The target is a TubC N-terminal docking domain-containing protein from Bacillales.

Target sequence: MIELLSRCEREGNSLSLEGDGIRVENIAQLPANLKNEITANKNELIKALNRDLLAIENCILIGIPGTLYTWTVSRFTFAYVEYVDGEWIATRETYKPGVRTATSHKVIAKGNTFEYVFNEFVGYKNFITSNKK

Starting nanobody binder, numbered sequentially: QVQLQESGGGLVQAGGSLRLSCAASAAISSFPNMGWYRQAPGKERAAAAAAYYAGLTSAADSVKGRFTISRDNAKNTVYLQMNSLKPEDTAVYYCAAFEFSGGPTFYWGQGTQVTVSS

This is the structural model for those sequences.
């Protein structure tokens, strides 16, 4: 599903929300195979597009459309919300310079719904940035 | 892997405008997240603005309404239009592309200095 969004972007057929549906840019040039995939995955695409908008509304970066959201805590510490193995997980990881394996890993929240985990993630971000305001 | 090169920085008076450009060595359509980060003296590098698919963008609260990011996939270039500049906008501005493949990876440019005099 995530690759579908990227493929549509590469083909010039960017997807966006319009009312209760999906707007397809340059629809006259939409390849038939992409049209079929969009139709077959409409509900999941709408959910992914809504997740992306929610992240932007909360000043959280889209790392991978519909799937992974990120916030840089500090130079070597990052926080993510991602869908892994059938659930949503928010984590915080720290790295040493030049090392690709995290030196620390902490689960902030996990659960079956994006909204719960994302709300916990935003709460974590607000706590860190306010530093107990 | 992608190489990014910023240009357009400089010295400008408060209230002025600058337009930053970021040229990419590979098709930017392959990167669903392209953005501008800035690092002021003594502070951590922080996101200023990002551009995604379908013209979707985000911006830090401190620059909303003043900074506009855009991308031109045909020219492999990302732009940051900065208006109503303030002394607190003084920083090194970095272009970045984000890729998550086995972990988070940012591809960074060398940075361009923006200095806003009062």
């Amino acid at each position: 599903m995530i690759e579908l969004l990227s493929r549509c972007e590469r083909e010039g057929n960017s997807l966006s929300l319009e009312g209760d549906g999906i707007r397809v840019e340059n629809i006259a040039q939409l390849p038939a195979n992409l049209k079929n995939e969009i139709t077959a995955n409409k509900n999941e695409l709408i959910k992914a597009l809504n997740r992306d908008l929610l992240a932007i509304e909360n000043c959280i970066l889209i790392g991978i459309p519909g799937t992974l959201y990120t916030w840089t805590v500090s130079r070597f510490t990052f926080a993510y919300v991602e869908y892994v193995d059938g659930e949503w997980i928010a984590t915080r990881e720290t790295y040493k310079p030049g090392v690709r394996t995290a030196t620390s890993h902490k689960v902030i929240a996990k659960g079956n719904t994006f909204e719960y985990v994302f709300n916990e993630f935003v709460g974590y971000k607000n706590f860190i940035t306010s530093n107990k305001k | 892997q992608v190489q990014l090169q910023e240009s357009g920085g400089g010295l400008v008076q408060a209230g002025g405008s600058l337009r930053l450009s970021c040229a990419a060595s590979a098709a930017i359509s392959s990167f669903p997240n392209m953005g501008w980060y800035r690092q002021a003296p003594g502070k951590e590098r922080a996101a200023a603005a990002a551009a995604y698919y379908a013209g979707l963008t985000s911006a830090a609260d401190s620059v909303k309404g003043r900074f506009t990011i855009s991308r031109d996939n045909a020219k492999n270039t990302v732009y940051l239009q900065m208006n109503s500049l303030k002394p607190e906008d003084t920083a090194v501005y970095y272009c970045a592309a984000f890729e998550f493949s086995g972990g988070p990876t940012f591809y960074w440019g060398q940075g361009t200095q923006v200095t806003v005099s009062s």

All structures and binding effects here are computed predictions, not measurements.

Does the Ser29→Lys + Ala54→Pro variant lose affinity for the target?

Prediction: Yes, a great deal. No reliable binding pose emerges. In the starting binder, Ser29 in CDR1 has no lasting target contact, while the backbone of Ala54 in CDR2 hydrogen-bonds to target Glu9. Proline's rigid ring and missing amide hydrogen may disrupt that arrangement.

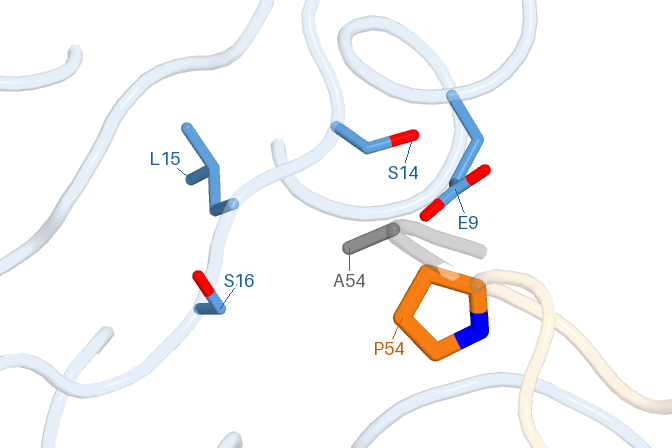
Ala54→Pro near target Glu9, Ser14 and Leu15, with the old side chain gray, the new one orange and target residues blue. These views use one predicted model apiece and draw its polar contacts as dashes; the text counts only contacts that most of the models share.

How would you characterise the binding outcome of Ser29→Tyr + Tyr52→Gln?

Prediction: Severely impaired binding. Binder Tyr52 in CDR2 normally rests against target Ile56 and Ile62. Polar glutamine is probably a poor partner for these greasy side chains, though the variant has no dependable pose to inspect.

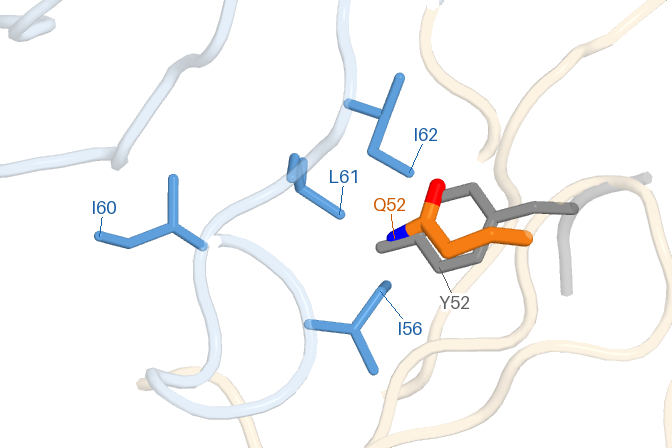
Tyr52→Gln near target Ile56, Leu61 and Ile62.

Is Ser30→Ile + Pro32→Phe bad news for binding?

Prediction: No, good news: binding rises. In CDR1, Ile30 leans on target Glu9, where serine had no stable partner. Phe32 gives up proline's contact with target Pro65 without finding another, and CDR3 contacts rearrange. Neither mutation can claim the gain alone, and both carry forward.

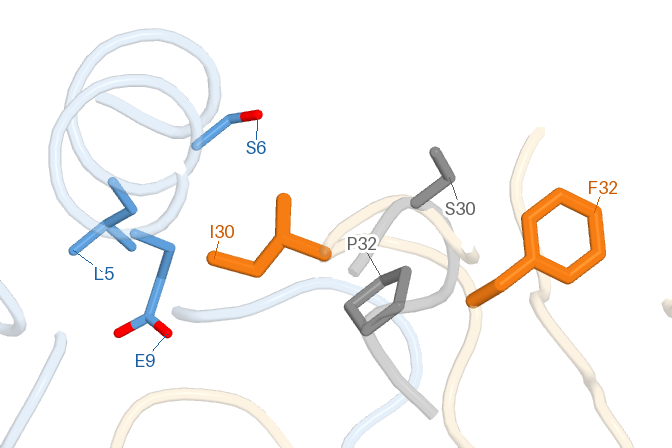
Ser30→Ile + Pro32→Phe near target Leu5, Ser6 and Glu9, with the old binder overlaid on the new pose.

Does Phe100→Leu + Ser101→Glu reduce the binder's affinity?

Prediction: Yes, affinity seems to fall sharply. In CDR3, Phe100 covers target Gly63, Leu68, Thr70 and Tyr80, whereas leucine reaches only Ile64. Ser101's backbone hydrogen bond to target Arg100 also goes, and glutamate merely grazes that arginine despite their opposite charges. Either loss could matter.

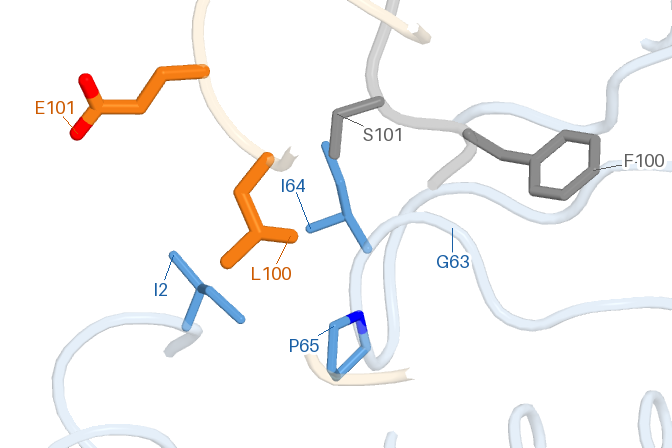
Phe100→Leu + Ser101→Glu near target Gly63, Ile64 and Pro65, with the old binder overlaid on the new pose.

What is the expected binding outcome of Phe32→Gln + Ala54→Gly?

Prediction: Probably much diminished binding. Gln32 only brushes target Ile62, Gly63 and Pro65, but Phe32 had no firm contact to lose. Gly54 keeps the backbone bond to target Glu9. The contacts explain little here; glycine may make CDR2 too flexible.

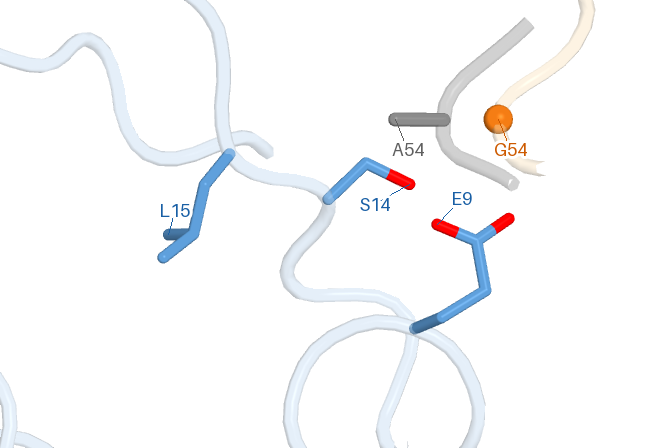
Ala54→Gly near target Glu9, Ser14 and Leu15.

Is binding preserved, improved or reduced following Pro104→Lys + Phe106→Trp?

Prediction: Improved. In CDR3, Pro104 lay against target Phe78 and Tyr95. Lysine instead lies along Tyr80 and forms salt bridges with target Glu82 and Glu93. Trp106 keeps phenylalanine's contact with target Phe78, adds Thr70 and hydrogen-bonds to Tyr80, as phenylalanine's ring cannot. The pose shifts, bringing binder Phe32 onto target Ile2. Both mutations are kept.

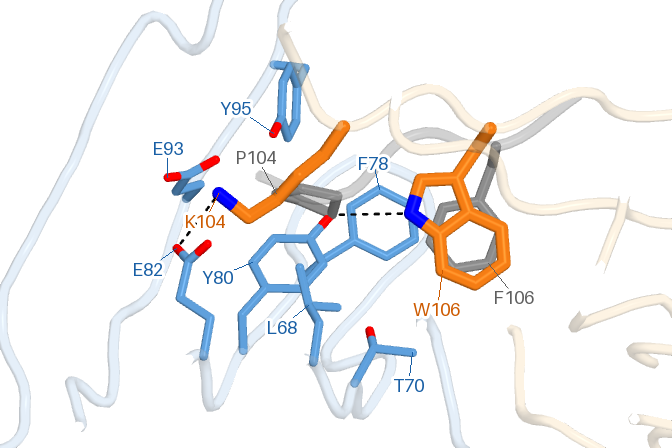
Pro104→Lys + Phe106→Trp near target Phe78, Tyr80, Glu82 and Glu93, with the old binder overlaid on the new pose.

Does the Ala54→Arg + Phe98→Ser variant lose affinity?

Prediction: Yes, heavily. No convincing complex forms. Serine removes a CDR3 ring that sits on target Gly63, Leu68 and Tyr80, while position 54, beside target Glu9, receives a bulky charge. The lost packing is a plausible cause, but arginine may contribute.

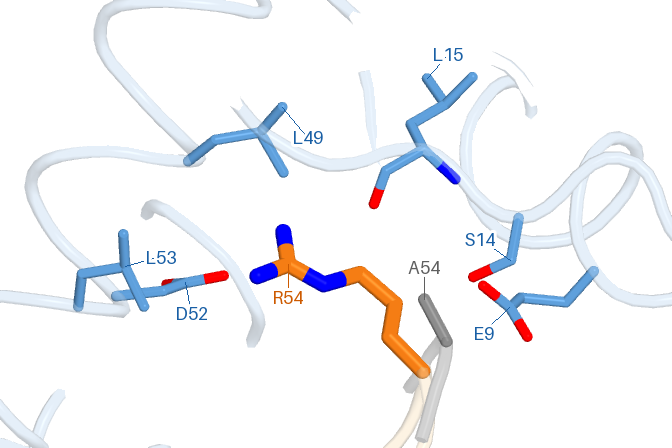
Ala54→Arg near target Glu9, Leu15 and Asp52.

How would you characterise the binding outcome of Ala54→Phe?

Prediction: Improved binding. The backbone bond to target Glu9 survives, and the new ring nestles among target Leu5, Cys8, Glu9, Ser14 and Leu15. Neighbouring binder Tyr53 trades some contacts for target Leu5. This lone mutation earns the credit, probably by filling space that alanine leaves empty, and joins the best design so far.

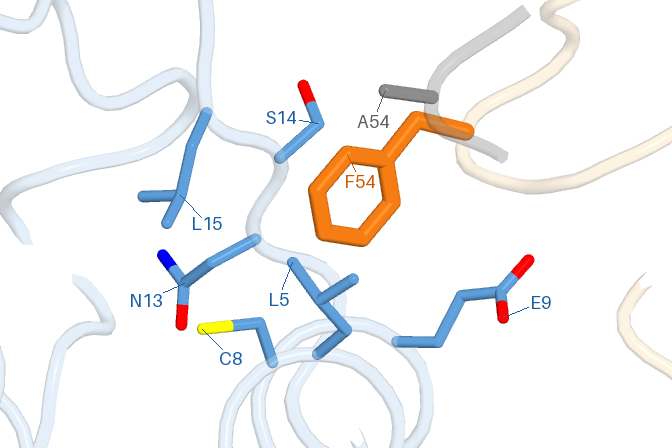
Ala54→Phe among target Leu5, Cys8, Glu9, Ser14 and Leu15.

Is Phe32→Lys + Phe54→Gly bad news for binding?

Prediction: Yes, binding suffers. Gly54 retains the backbone bond to target Glu9 but forfeits all the ring's packing. Binder Phe32, by now against target Ile2, Leu5 and Pro65, becomes a lysine touching only Ile64. Both changes remove hydrophobic contact, which likely explains the decline.

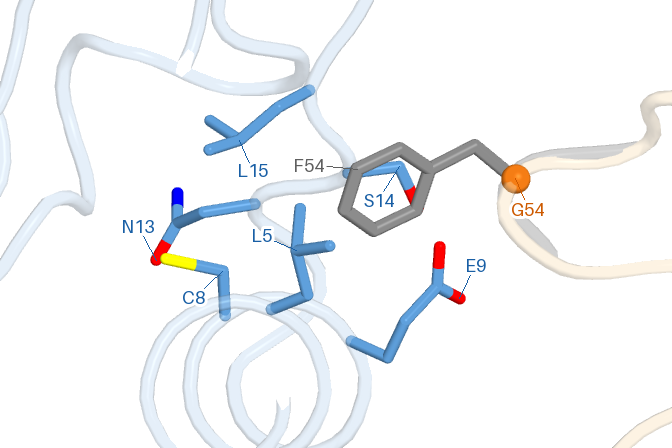
Phe54→Gly among target Leu5, Cys8, Glu9, Ser14 and Leu15.

Does Phe32→Glu + Lys104→Asp reduce the binder's affinity?

Prediction: Yes, affinity seems to drop steeply. No pose is trustworthy. Aspartate replaces the lysine paired with target Glu82 and Glu93, presumably turning attraction into repulsion. Glu32 also puts a charge where phenylalanine met nonpolar target Ile2, Leu5 and Pro65.

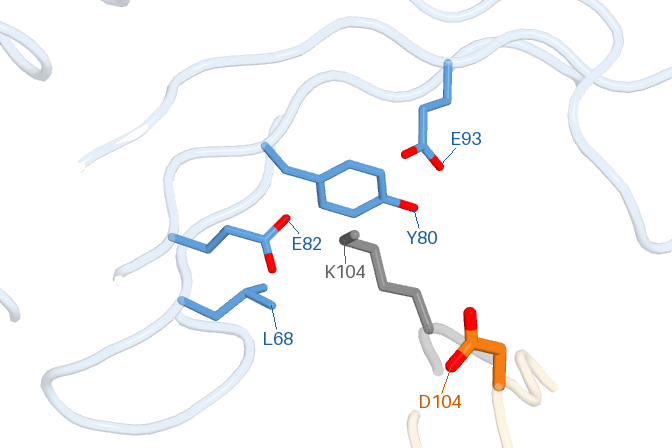
Lys104→Asp near target Tyr80, Glu82 and Glu93, with the variant overlaid on the earlier design's pose.

What is the expected binding outcome of Tyr52→Leu?

Prediction: Probably diminished binding. Leucine keeps tyrosine's contacts with target Ile56 and Ile62 but misses Leu61, which binder Ala47 also loses. Since this is the only mutation, hydrophobicity alone appears insufficient here; tyrosine's reach or shape probably matters.

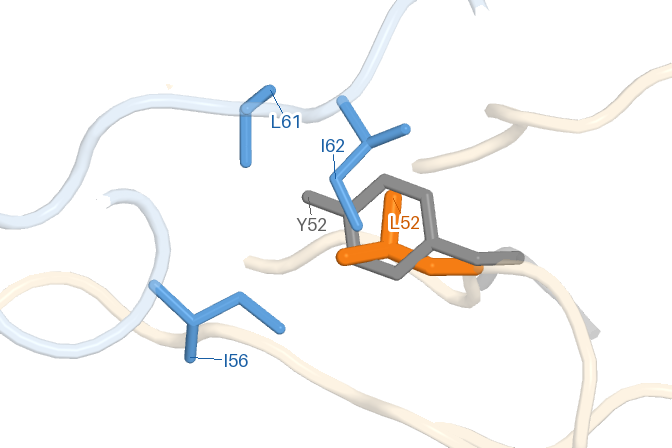
Tyr52→Leu beside target Ile56, Leu61 and Ile62.

Is binding preserved, improved or reduced following Asn33→Ser + Tyr52→Phe?

Prediction: Greatly reduced. In CDR1, Ser33 keeps asparagine's hydrogen bond to the target Ile62 backbone and adds one to Gly63. But the binder repositions, and Phe52 leaves target Ile56, Leu61 and Ile62, only skimming Glu9. Two modest chemical changes accompany this rearrangement, and either could trigger it.

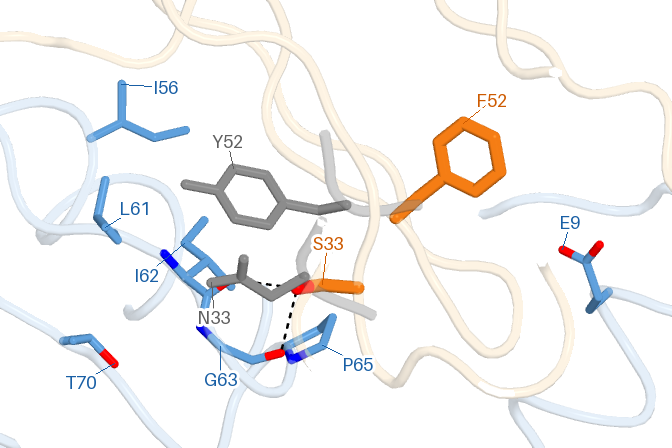
Asn33→Ser + Tyr52→Phe near target Glu9, Ile56, Leu61, Ile62 and Gly63.

Does the Asn33→Phe + Phe100→Val variant lose affinity?

Prediction: No, it gains affinity. Phe33 exchanges the hydrogen bond to target Ile62 for packing against Leu61 and Thr70. Val100 keeps target Ile64 but lets go of Leu68, and binder Phe31 settles onto target Ile2 and Leu5. The new CDR1 packing may outweigh the losses, though neither mutation is tested alone. Both carry forward.

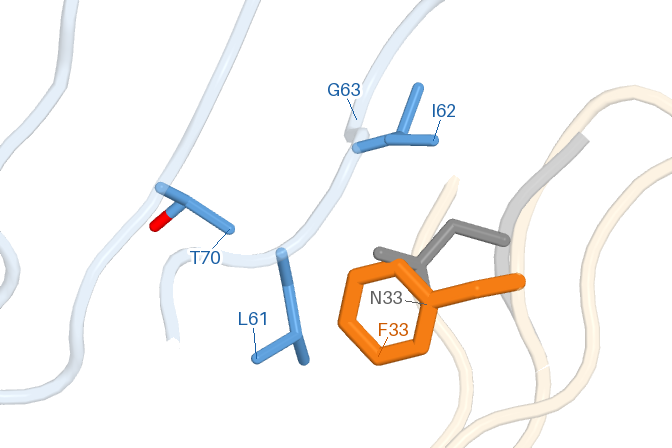
Asn33→Phe near target Leu61, Ile62, Gly63 and Thr70.

How would you characterise the binding outcome of Tyr53→Asn + Phe54→Ile?

Prediction: Strongly impaired binding. Binder Tyr53 lies against target Leu5, Leu49, Asp52 and Pro65 and hydrogen-bonds to Asp52; asparagine offers only a bond to Ser6. Ile54 keeps target Leu5 and adds Pro65 but abandons Glu9, Ser14 and Leu15. Smaller side chains apparently cannot replace this pair of rings.

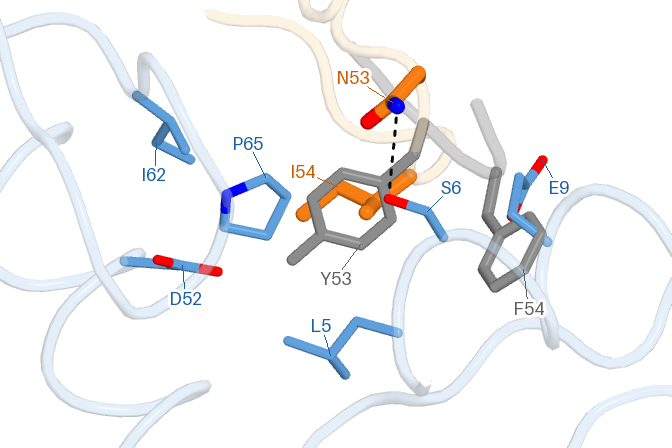
Tyr53→Asn + Phe54→Ile near target Leu5, Ser6, Glu9, Asp52 and Pro65, with the old binder overlaid on the new pose.

Is Leu56→Gly + Trp106→Leu bad news for binding?

Prediction: Yes, binding suffers badly. The variant finds no credible pose. Glycine removes the CDR2 side chain resting on target Ile56. Leucine offers less surface than tryptophan for target Thr70 and Phe78, and cannot hydrogen-bond to Tyr80. Weakening two separate patches may be too much.

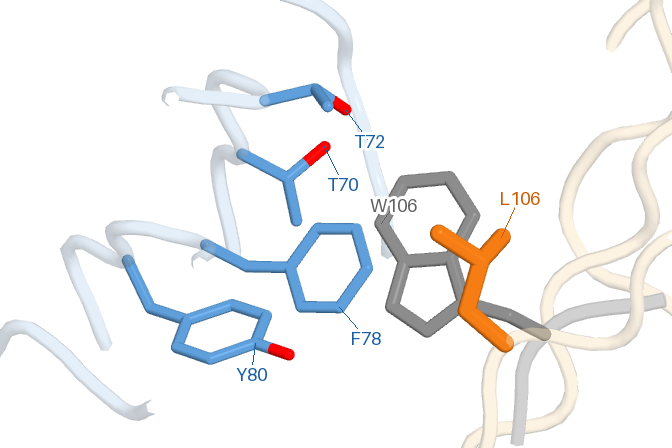
Trp106→Leu near target Thr70, Phe78 and Tyr80.

Does Phe31→Asn + Ser58→Asp reduce the binder's affinity?

Prediction: Yes, affinity seems to decrease greatly. The binder's placement becomes uncertain. Asparagine replaces a CDR1 ring covering target Ile2, Leu5, Ser6 and Pro65, while aspartate puts a charge where CDR2's Ser58 meets target Ile56. Both probably suit these largely nonpolar surfaces poorly.

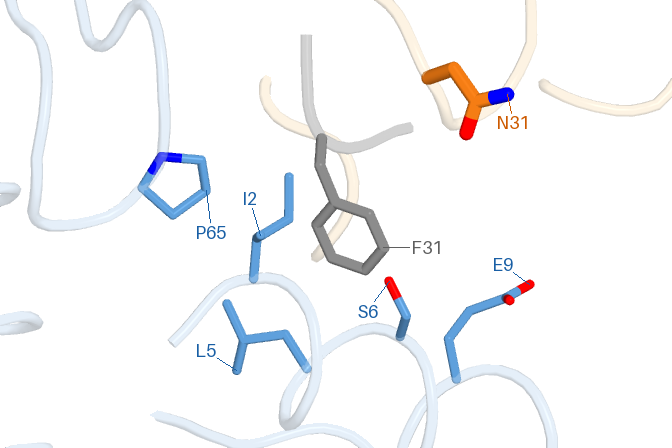
Phe31→Asn near target Ile2, Leu5, Ser6 and Pro65, with the variant overlaid on the earlier design's pose.

The best design overall carries Ser30→Ile + Pro32→Phe + Asn33→Phe + Ala54→Phe + Phe100→Val + Pro104→Lys + Phe106→Trp. It is predicted to bind far better than the starting nanobody, with a confidently modelled interface.

Final sequence: QVQLQESGGGLVQAGGSLRLSCAASAAISIFFFMGWYRQAPGKERAAAAAAYYFGLTSAADSVKGRFTISRDNAKNTVYLQMNSLKPEDTAVYYCAAFEVSGGKTWYWGQGTQVTVSS

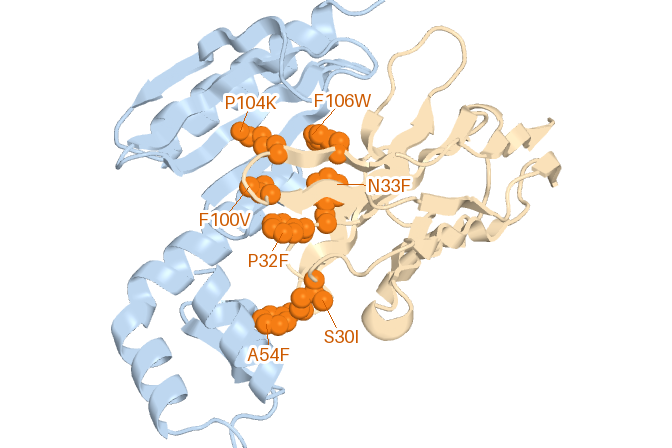
The final complex, with the target pale blue, the binder pale orange and side chains that differ from the start as orange spheres.

The predictions favor broad aromatic packing against this target. Around the target's first helix, they favor binder Phe31 on Ile2 and Leu5, Phe54 between Leu5 and Leu15, and Tyr53 reaching across to hydrogen-bond with Asp52. Target Ile56, Leu61 and Ile62 suit binder Tyr52, supported by Phe33 and Leu56. On the target strands bearing Leu68, Thr70, Phe78 and Tyr80, the favored partners are binder Phe98 and Trp106, with a positive Lys104 facing target Glu82. Binder position 100 can be as small as valine, at least alongside Phe33.

The predictions argue against shrinking those anchoring rings, putting polar or charged groups on nonpolar patches, placing an acid at binder position 104, or using glycine or proline at 54. Only positions 52 and 54 are tested singly, so the other preferences are inferences from paired mutations.